Mutations in a two-helix minibinder against a Flavobacteriaceae porin family protein

The target was a porin family protein from Flavobacteriaceae, possibly a single domain of it.

Target sequence: MVNKIVLLLLLTTSLTFAQEEKIQRLQHFDKSKLRFGFYLGLNNKGYRIARTESATSTSGTGFQLGVLADYKLDNYFSVILEPGVLSTRNQLTFGETSKRTFDINNTYFHFPVSLKLNTERINNIRAFATAGLAANYNFNADDNNTKGGADPYDFSLAKTTVSAEISLGLNFYLPYFKFSPSIRGIYGINNEFNALGAEARNYGPDGFYQRAILLNLTFQ

Starting binder: VKILTEEEQEEADRQTKQEALKITQQAIEKLMQTDDPEEQIDIVAKAMKRMTLLLAALMIKLR

Computed backbone of the complex, before any changes:
Amino acid sequence: MVNKIVLLLLLTTSLTFAQEEKIQRLQHFDKSKLRFGFYLGLNNKGYRIARTESATSTSGTGFQLGVLADYKLDNYFSVILEPGVLSTRNQLTFGETSKRTFDINNTYFHFPVSLKLNTERINNIRAFATAGLAANYNFNADDNNTKGGADPYDFSLAKTTVSAEISLGLNFYLPYFKFSPSIRGIYGINNEFNALGAEARNYGPDGFYQRAILLNLTFQ
Amino acid sequence: VKILTEEEQEEADRQTKQEALKITQQAIEKLMQTDDPEEQIDIVAKAMKRMTLLLAALMIKLR
Repeated sequence: MVNKIVLLLLLTTSLTFAQEEKIQRLQHFDKSKLRFGFYLGLNNKGYRIARTESATSTSGTGFQLGVLADYKLDNYFSVILEPGVLSTRNQLTFGETSKRTFDINNTYFHFPVSLKLNTERINNIRAFATAGLAANYNFNADDNNTKGGADPYDFSLAKTTVSAEISLGLNFYLPYFKFSPSIRGIYGINNEFNALGAEARNYGPDGFYQRAILLNLTFQ
Repeated sequence: VKILTEEEQEEADRQTKQEALKITQQAIEKLMQTDDPEEQIDIVAKAMKRMTLLLAALMIKLR
């Protein structure tokens, strides 16, 4: 499953470069308000655990990569779509007295839609901020449901999640591309934890919300 | 800031864009060859380092 996503991303990246070259040639002769690009980066992802002293989460380091489409609305605002793969690592520990630690190594299809605000351009640099929402599909949601709830520690994660996302970054403008380092915060809105066994139900998290920081490099 | 001819600026940007694409394709190929999370992070981190150095070199030319 992860290999199919990586293959799709590879194909999409190749198509985005072909489209960007064509669009770039037309940009100064026509209504070129649409830019395509790709990004990659590293993340640190944790979880906010609600209302339990019997469960803890350890953040971990992962990576993301994807493509983007940036549609310019006016001199300062754009709408940006950033579909990609978000690979994360975490550990969840819970239990009454016999605590067990579980790997939460999730690969998501991550589809943020954001409003981008750009500052005034100073030479070839322009600061920006984004705010938006993302839909996420978790390909590993059932990895910890080993016996369908028969194991007291069995749980699953939500397959579809929604997050609020903000970012800050800098655009470095060049004649044939734009380079944009950025930092993004991801704030999960829905509870991801679904207890299936009795121990998970009694001592697992009551709420399990994504909290992540992403460091991205974007090429447009 | 160095003043490059238009032709020199276009060639430098074209080379940088091609190199950025090459770095990304190489990282994707390496990511497809491993399921080890630690290796995957190392692959992406090295790609990011190469891209940052690529940008730094270009910015020196524009100085």

All structures and outcomes here were computed, and none was measured in an experiment.

Step 1. E38W+L62M was predicted to be harmful relative to the starting design. Both positions lay on the binder's second helix, where E38 had no stable partner and L62 only grazed target L174. The mutant could not be placed on the target with confidence, so the contacts did not explain the loss.

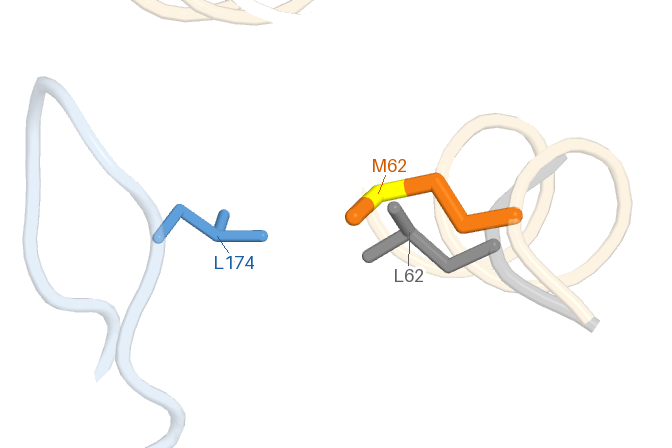
L62M near target L174, with the mutant superimposed on the earlier pose, the old side chain in gray, the new in orange and target residues in blue. Only one of the repeated predictions is pictured each time, with dashes for its possible hydrogen bonds; the description keeps to bonds found in a majority of the models.

Step 2. L31K+L55I gave a predicted loss. Binder L31, on the first helix, had rested against target F63, and L55, on the second, against target F179. The mutant's pose was again uncertain. Placing a charge beside an aromatic ring may have been costly, as may isoleucine's branching close to the backbone, which suits a helix less well than leucine's shape.

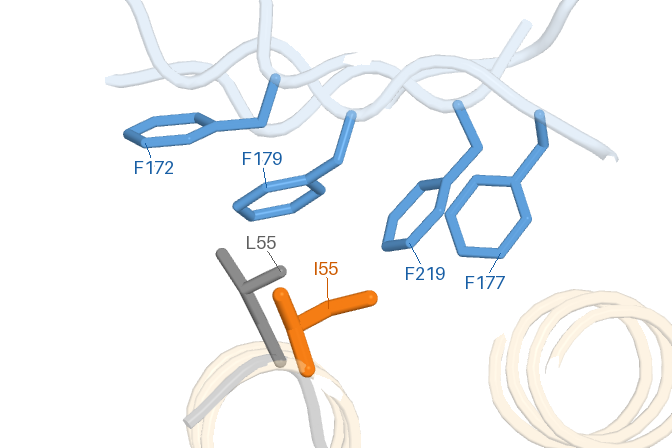
L55I with target F172, F177, F179 and F219.

Step 3. L21Q+I41V was predicted to be helpful. On the first helix, Q21 met target F38, whereas leucine had met target F17. On the second, V41 kept isoleucine's contacts with target T61 and G62, a strand surface that may suit a compact side chain. Binder D13 also gained contact with target L174 and a hydrogen bond to the Y176 backbone, while binder Q25 reached target L11. Both mutations were carried forward.

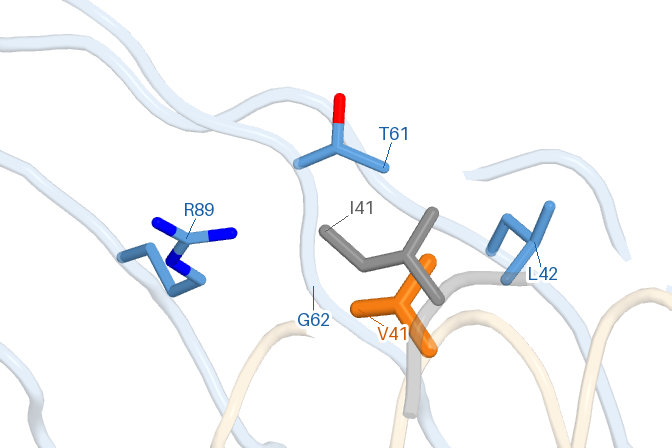
I41V with target L42, T61, G62 and R89.

Step 4. D13S+P37I brought a predicted gain over the step 3 design. On the first helix, S13 gave up target L174 and F177 but stayed against loop residues P175 and Y176, keeping the hydrogen bond to the Y176 backbone without aspartate's charge. On the second, I37 added target F63 to proline's contact with R89. Binder K17 gained target Y176 and binder L62 gained P175, while binder E10, Q25 and I28 lost contacts with target Y176, L11 and L7, respectively. Either mutation could have been responsible, and the pair became part of the best design so far.

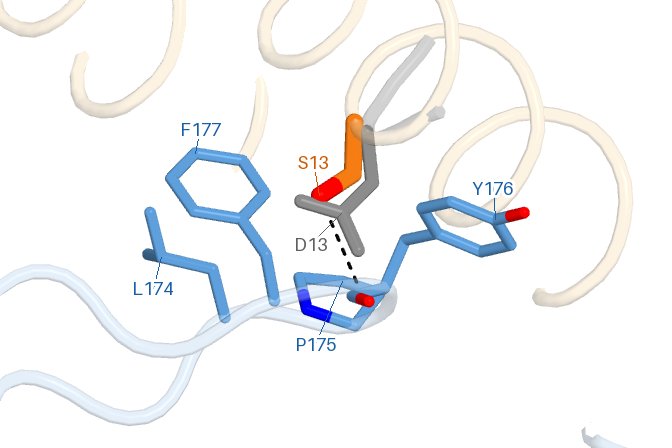
D13S with target L174, P175, Y176 and F177.

Step 5. For Q21Y+Q40W the prediction was a loss. Binder Q21 had lain against target Q19 and F38, and Q40, on the second helix, had touched target F63 and hydrogen-bonded to K4. The binder adopted another pose, with Y21 only brushing target N44 and T61, and W40 against target I166, G185, I186 and Y187. The large rings may have fitted the original site poorly.

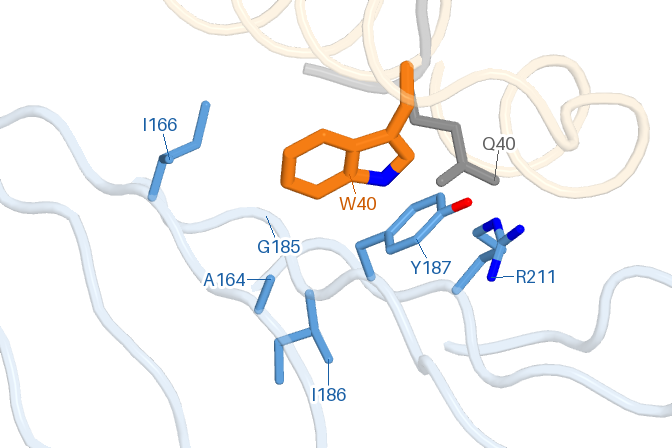
Q40W with target I166, G185, I186 and Y187, the old binder superimposed on the new pose.

Step 6. Q25L+I37E was predicted to be harmless, though no improvement, and was not kept. Binder Q25 had skimmed target L15, and leucine found no lasting partner. E37 retained target R89 and exchanged F63 for N105. A glutamate near arginine is chemically reasonable, and the result suggested that position 37 need not be hydrophobic.

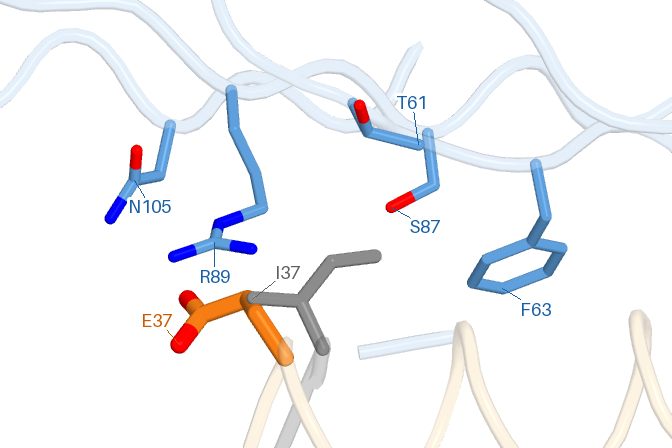
I37E with target F63, R89 and N105.

Step 7. I28V+A47E was predicted to be harmful. On the first helix, I28 had bridged target L8 and L65, whereas the shorter valine touched L8 and L11. On the second, A47 had scarcely reached target L40, and glutamate now lay against it, bringing a charge to a nonpolar surface. Binder A20, Q21 and L31 lost target F219, F38 and F63, respectively, suggesting that the first helix sat less snugly.

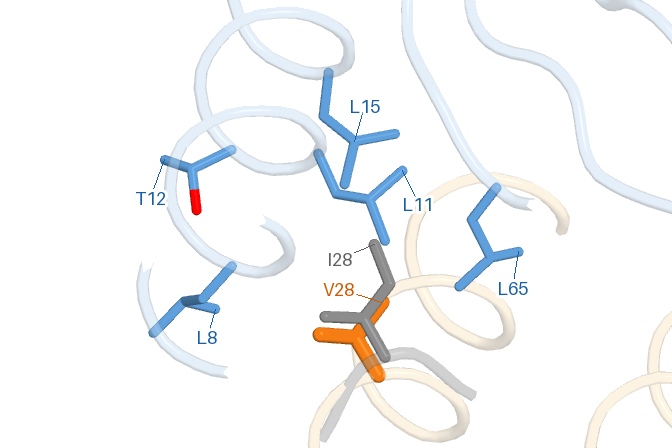
I28V with target L8, L11 and L65.

Step 8. E38Q+M51F resulted in a predicted loss. In the best design so far, binder E38 formed a salt bridge with target R89, which glutamine reduced to a hydrogen bond. F51, on the second helix, added target L217 to methionine's L40 and F219. Binder E10 regained target Y176, while I37 lost F63. The missing charge pair or the stiffer ring may have outweighed the added contacts.

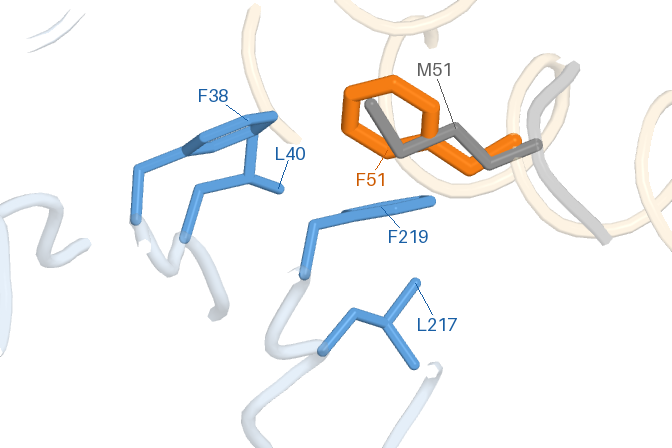
M51F with target F38, L40, L217 and F219.

Step 9. K17S+V41I was predicted to be very harmful. On the first helix, S17 still touched target Y176 and F177, as lysine had, and added a hydrogen bond to target E21. I41 met the same T61 and G62 as valine. Binder Q21 gained target A18, Q25 gained L11 and L15, and I37 lost F63. These shifts hardly explained so large a loss, although serine offers aromatic rings much less surface than lysine, and the return to isoleucine undid part of step 3.

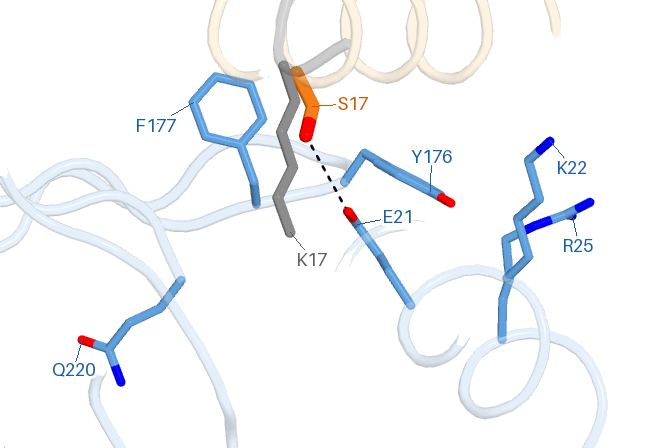
K17S with target E21, Y176 and F177.

Step 10. I28V+I37V produced a predicted loss. V28 touched target L11 in place of L8 and L65, V37 kept target R89 but not F63, and binder K17 lost target Y176. As in step 7, shortening position 28 removed the contact with L65, making it a plausible contributor.

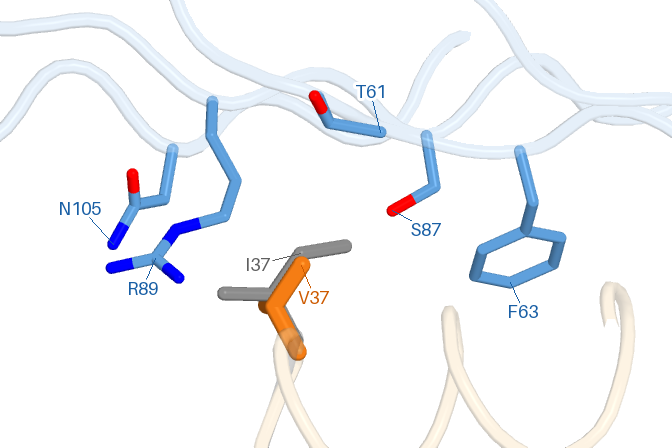
I37V with target F63, S87 and R89.

Step 11. With I28T+V41S, the predicted loss was large. T28 left target L8 and L65 and only grazed L10, while S41 kept target G62 but lost T61. Binder K17 again parted from target Y176. Both mutations replaced a hydrophobic side chain with a smaller, hydroxyl-bearing one, which probably left these surfaces poorly covered.

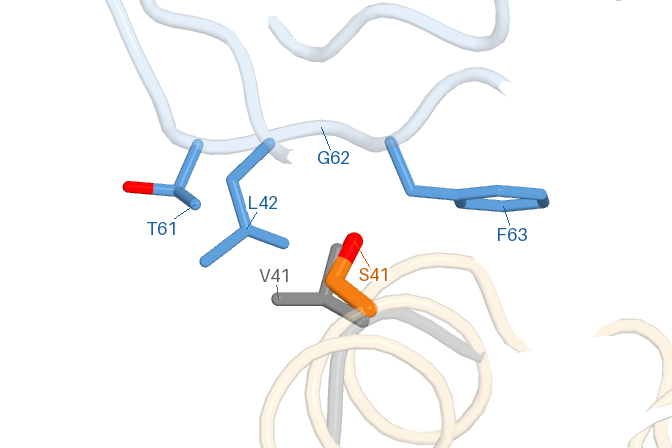
V41S with target L42, T61, G62 and F63.

Step 12. Q21T+I37V was predicted to be harmful. Binder Q21 had reached target Q19 and F38, but threonine made only marginal contact with F38. V37 again held target R89 without F63. Since step 6 had tolerated losing that F63 contact, the shorter reach at position 21 was a reasonable suspect, though valine's poor helix propensity could also have mattered.

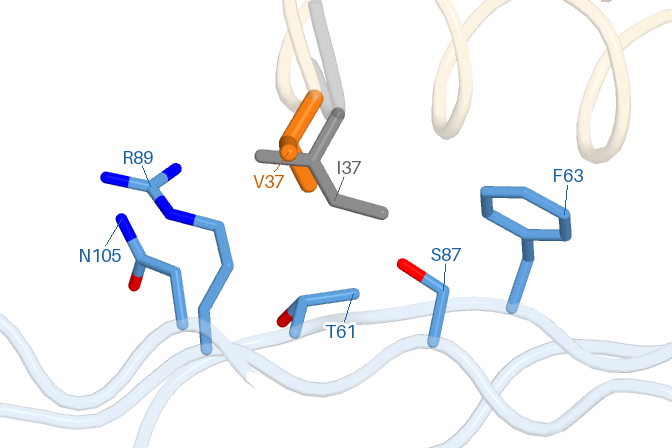
I37V with target T61, F63 and R89.

Step 13. I37M+L62W led to a large predicted loss. M37 left target F63 and lay along S87, T88 and R89. Near the binder's C-terminus, W62 added target N124 and L174 to leucine's P175. Binder I28 gained target L11, but S13 lost its hydrogen bond to the Y176 backbone and L55 lost target F219. The bulky tryptophan may have disturbed the fit around the target loop.

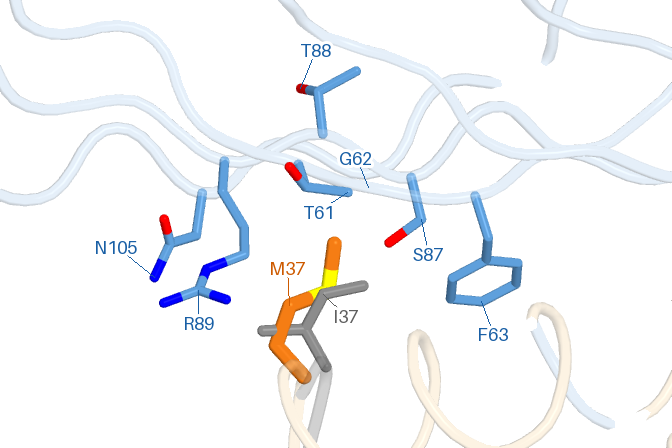
I37M with target F63, S87, T88 and R89.

Step 14. A20R+T52S was predicted to do substantial harm. On the first helix, arginine touched target F219 as alanine had, and on the second, serine remained at the fringe of target L217 like threonine. Binder K17 gained a salt bridge with target E21, but binder Q21 lost F38, and both L31 and I37 lost F63. A long, charged residue in alanine's place may have pushed the helix away.

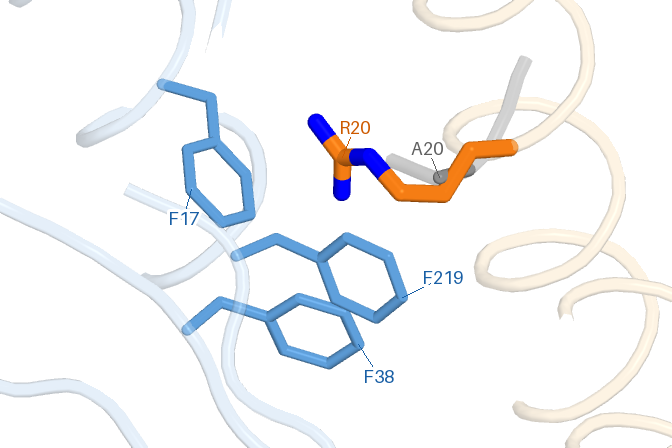
A20R with target F17, F38 and F219.

Step 15. The outcome of R14G+L31M was a predicted loss. Binder R14, on the first helix, had leaned against target Y176, which glycine hardly reached. M31 kept target F63 and added L65, and binder E10 gained target Y176. Glycine both removes the side chain and tends to destabilize a helix, so it was the likelier cause, although methionine was not tested alone.

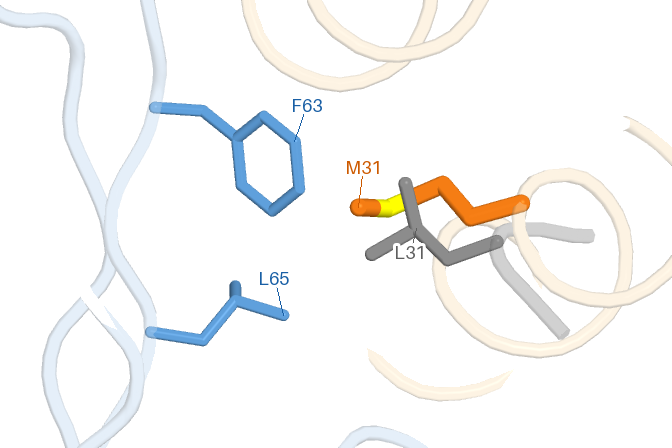
L31M with target F63 and L65.

Step 16. T24A+I37A was predicted to be harmless, leaving the best design so far in place. On the first helix, A24 preserved threonine's contact with target F38, while A37 kept target R89 and lost F63. Neither larger side chain appeared essential, and alanine's preference for helices may have offset the reduced surface.

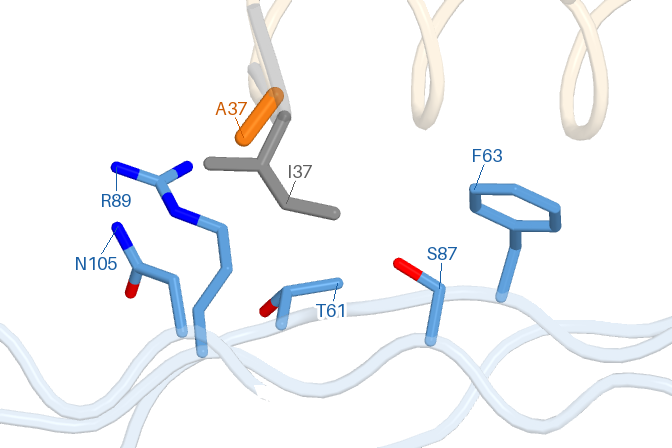
I37A with target F63, S87 and R89.

Step 17. E10I+L53R was predicted to be helpful. On the first helix, I10 only skirted target P175 and Y176, just as glutamate had. On the second, neither leucine nor arginine at position 53 had a stable target partner. The contacts did not explain the gain, though the pair did raise the binder's net charge. Both mutations were kept.

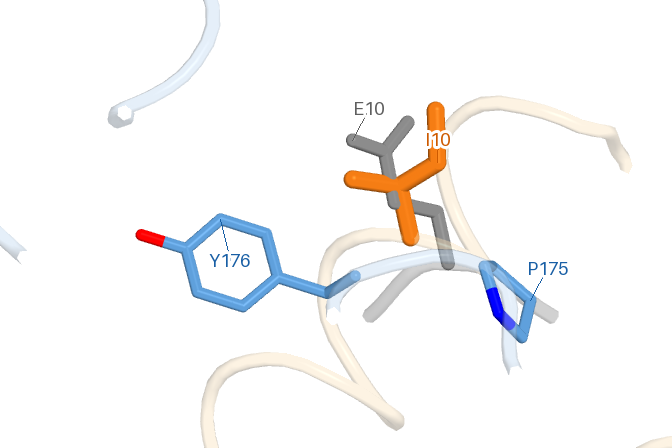
E10I with target P175 and Y176.

The step 17 design was the best overall, carrying E10I+D13S+L21Q+P37I+I41V+L53R. It was predicted to be far better than the starting design, and its interface was modelled with confidence.

Final binder: VKILTEEEQIEASRQTKQEAQKITQQAIEKLMQTDDIEEQVDIVAKAMKRMTRLLAALMIKLR

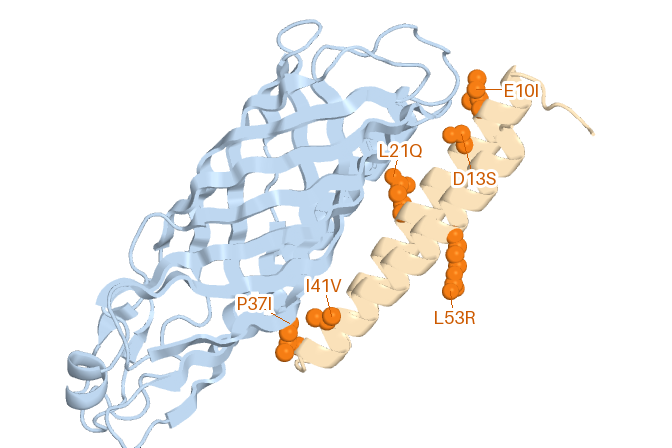
The final complex, with the target in pale blue, the binder in pale orange and side chains that differ from the start as orange spheres.

The predictions favored two helices covering the target's largely hydrophobic strand surface and the neighboring P175 and Y176 loop. Because mutations came in pairs, preferences at single positions remained inferences.

On the binder's second helix, the favored pattern was nonpolar: compact V41 over target T61 and G62, V44 against L42 and F63, M48 across L40, G41, L42, L215 and L217, M51 against L40 and F219, and L55 and L58 around F177. Positions 44, 48 and 58 were never varied. Binder Q40 lay beside target F63, and acidic E38 paired with target R89. Position 37 tolerated glutamate or alanine in place of isoleucine, although the pairs containing valine or methionine were predicted losses.

On the first helix, the predictions favored S13 hydrogen-bonded to the target Y176 backbone, with the long side chains of R14 and K17 against that tyrosine. They also favored alanine at 20 beside target F219, glutamine at 21 and a small residue at 24 by target F38, isoleucine at 28 reaching target L65, and leucine at 31 against target F63.

The changes to avoid, on these predictions, were new charges against hydrophobic target residues (binder positions 20, 31 and 47), large rings at binder positions 21, 38, 40, 51 and 62, and shorter side chains at 14, 17, 21 and 28. Extra contacts often accompanied predicted losses, so preserving the fit of both helices appeared to matter more than reaching additional target residues.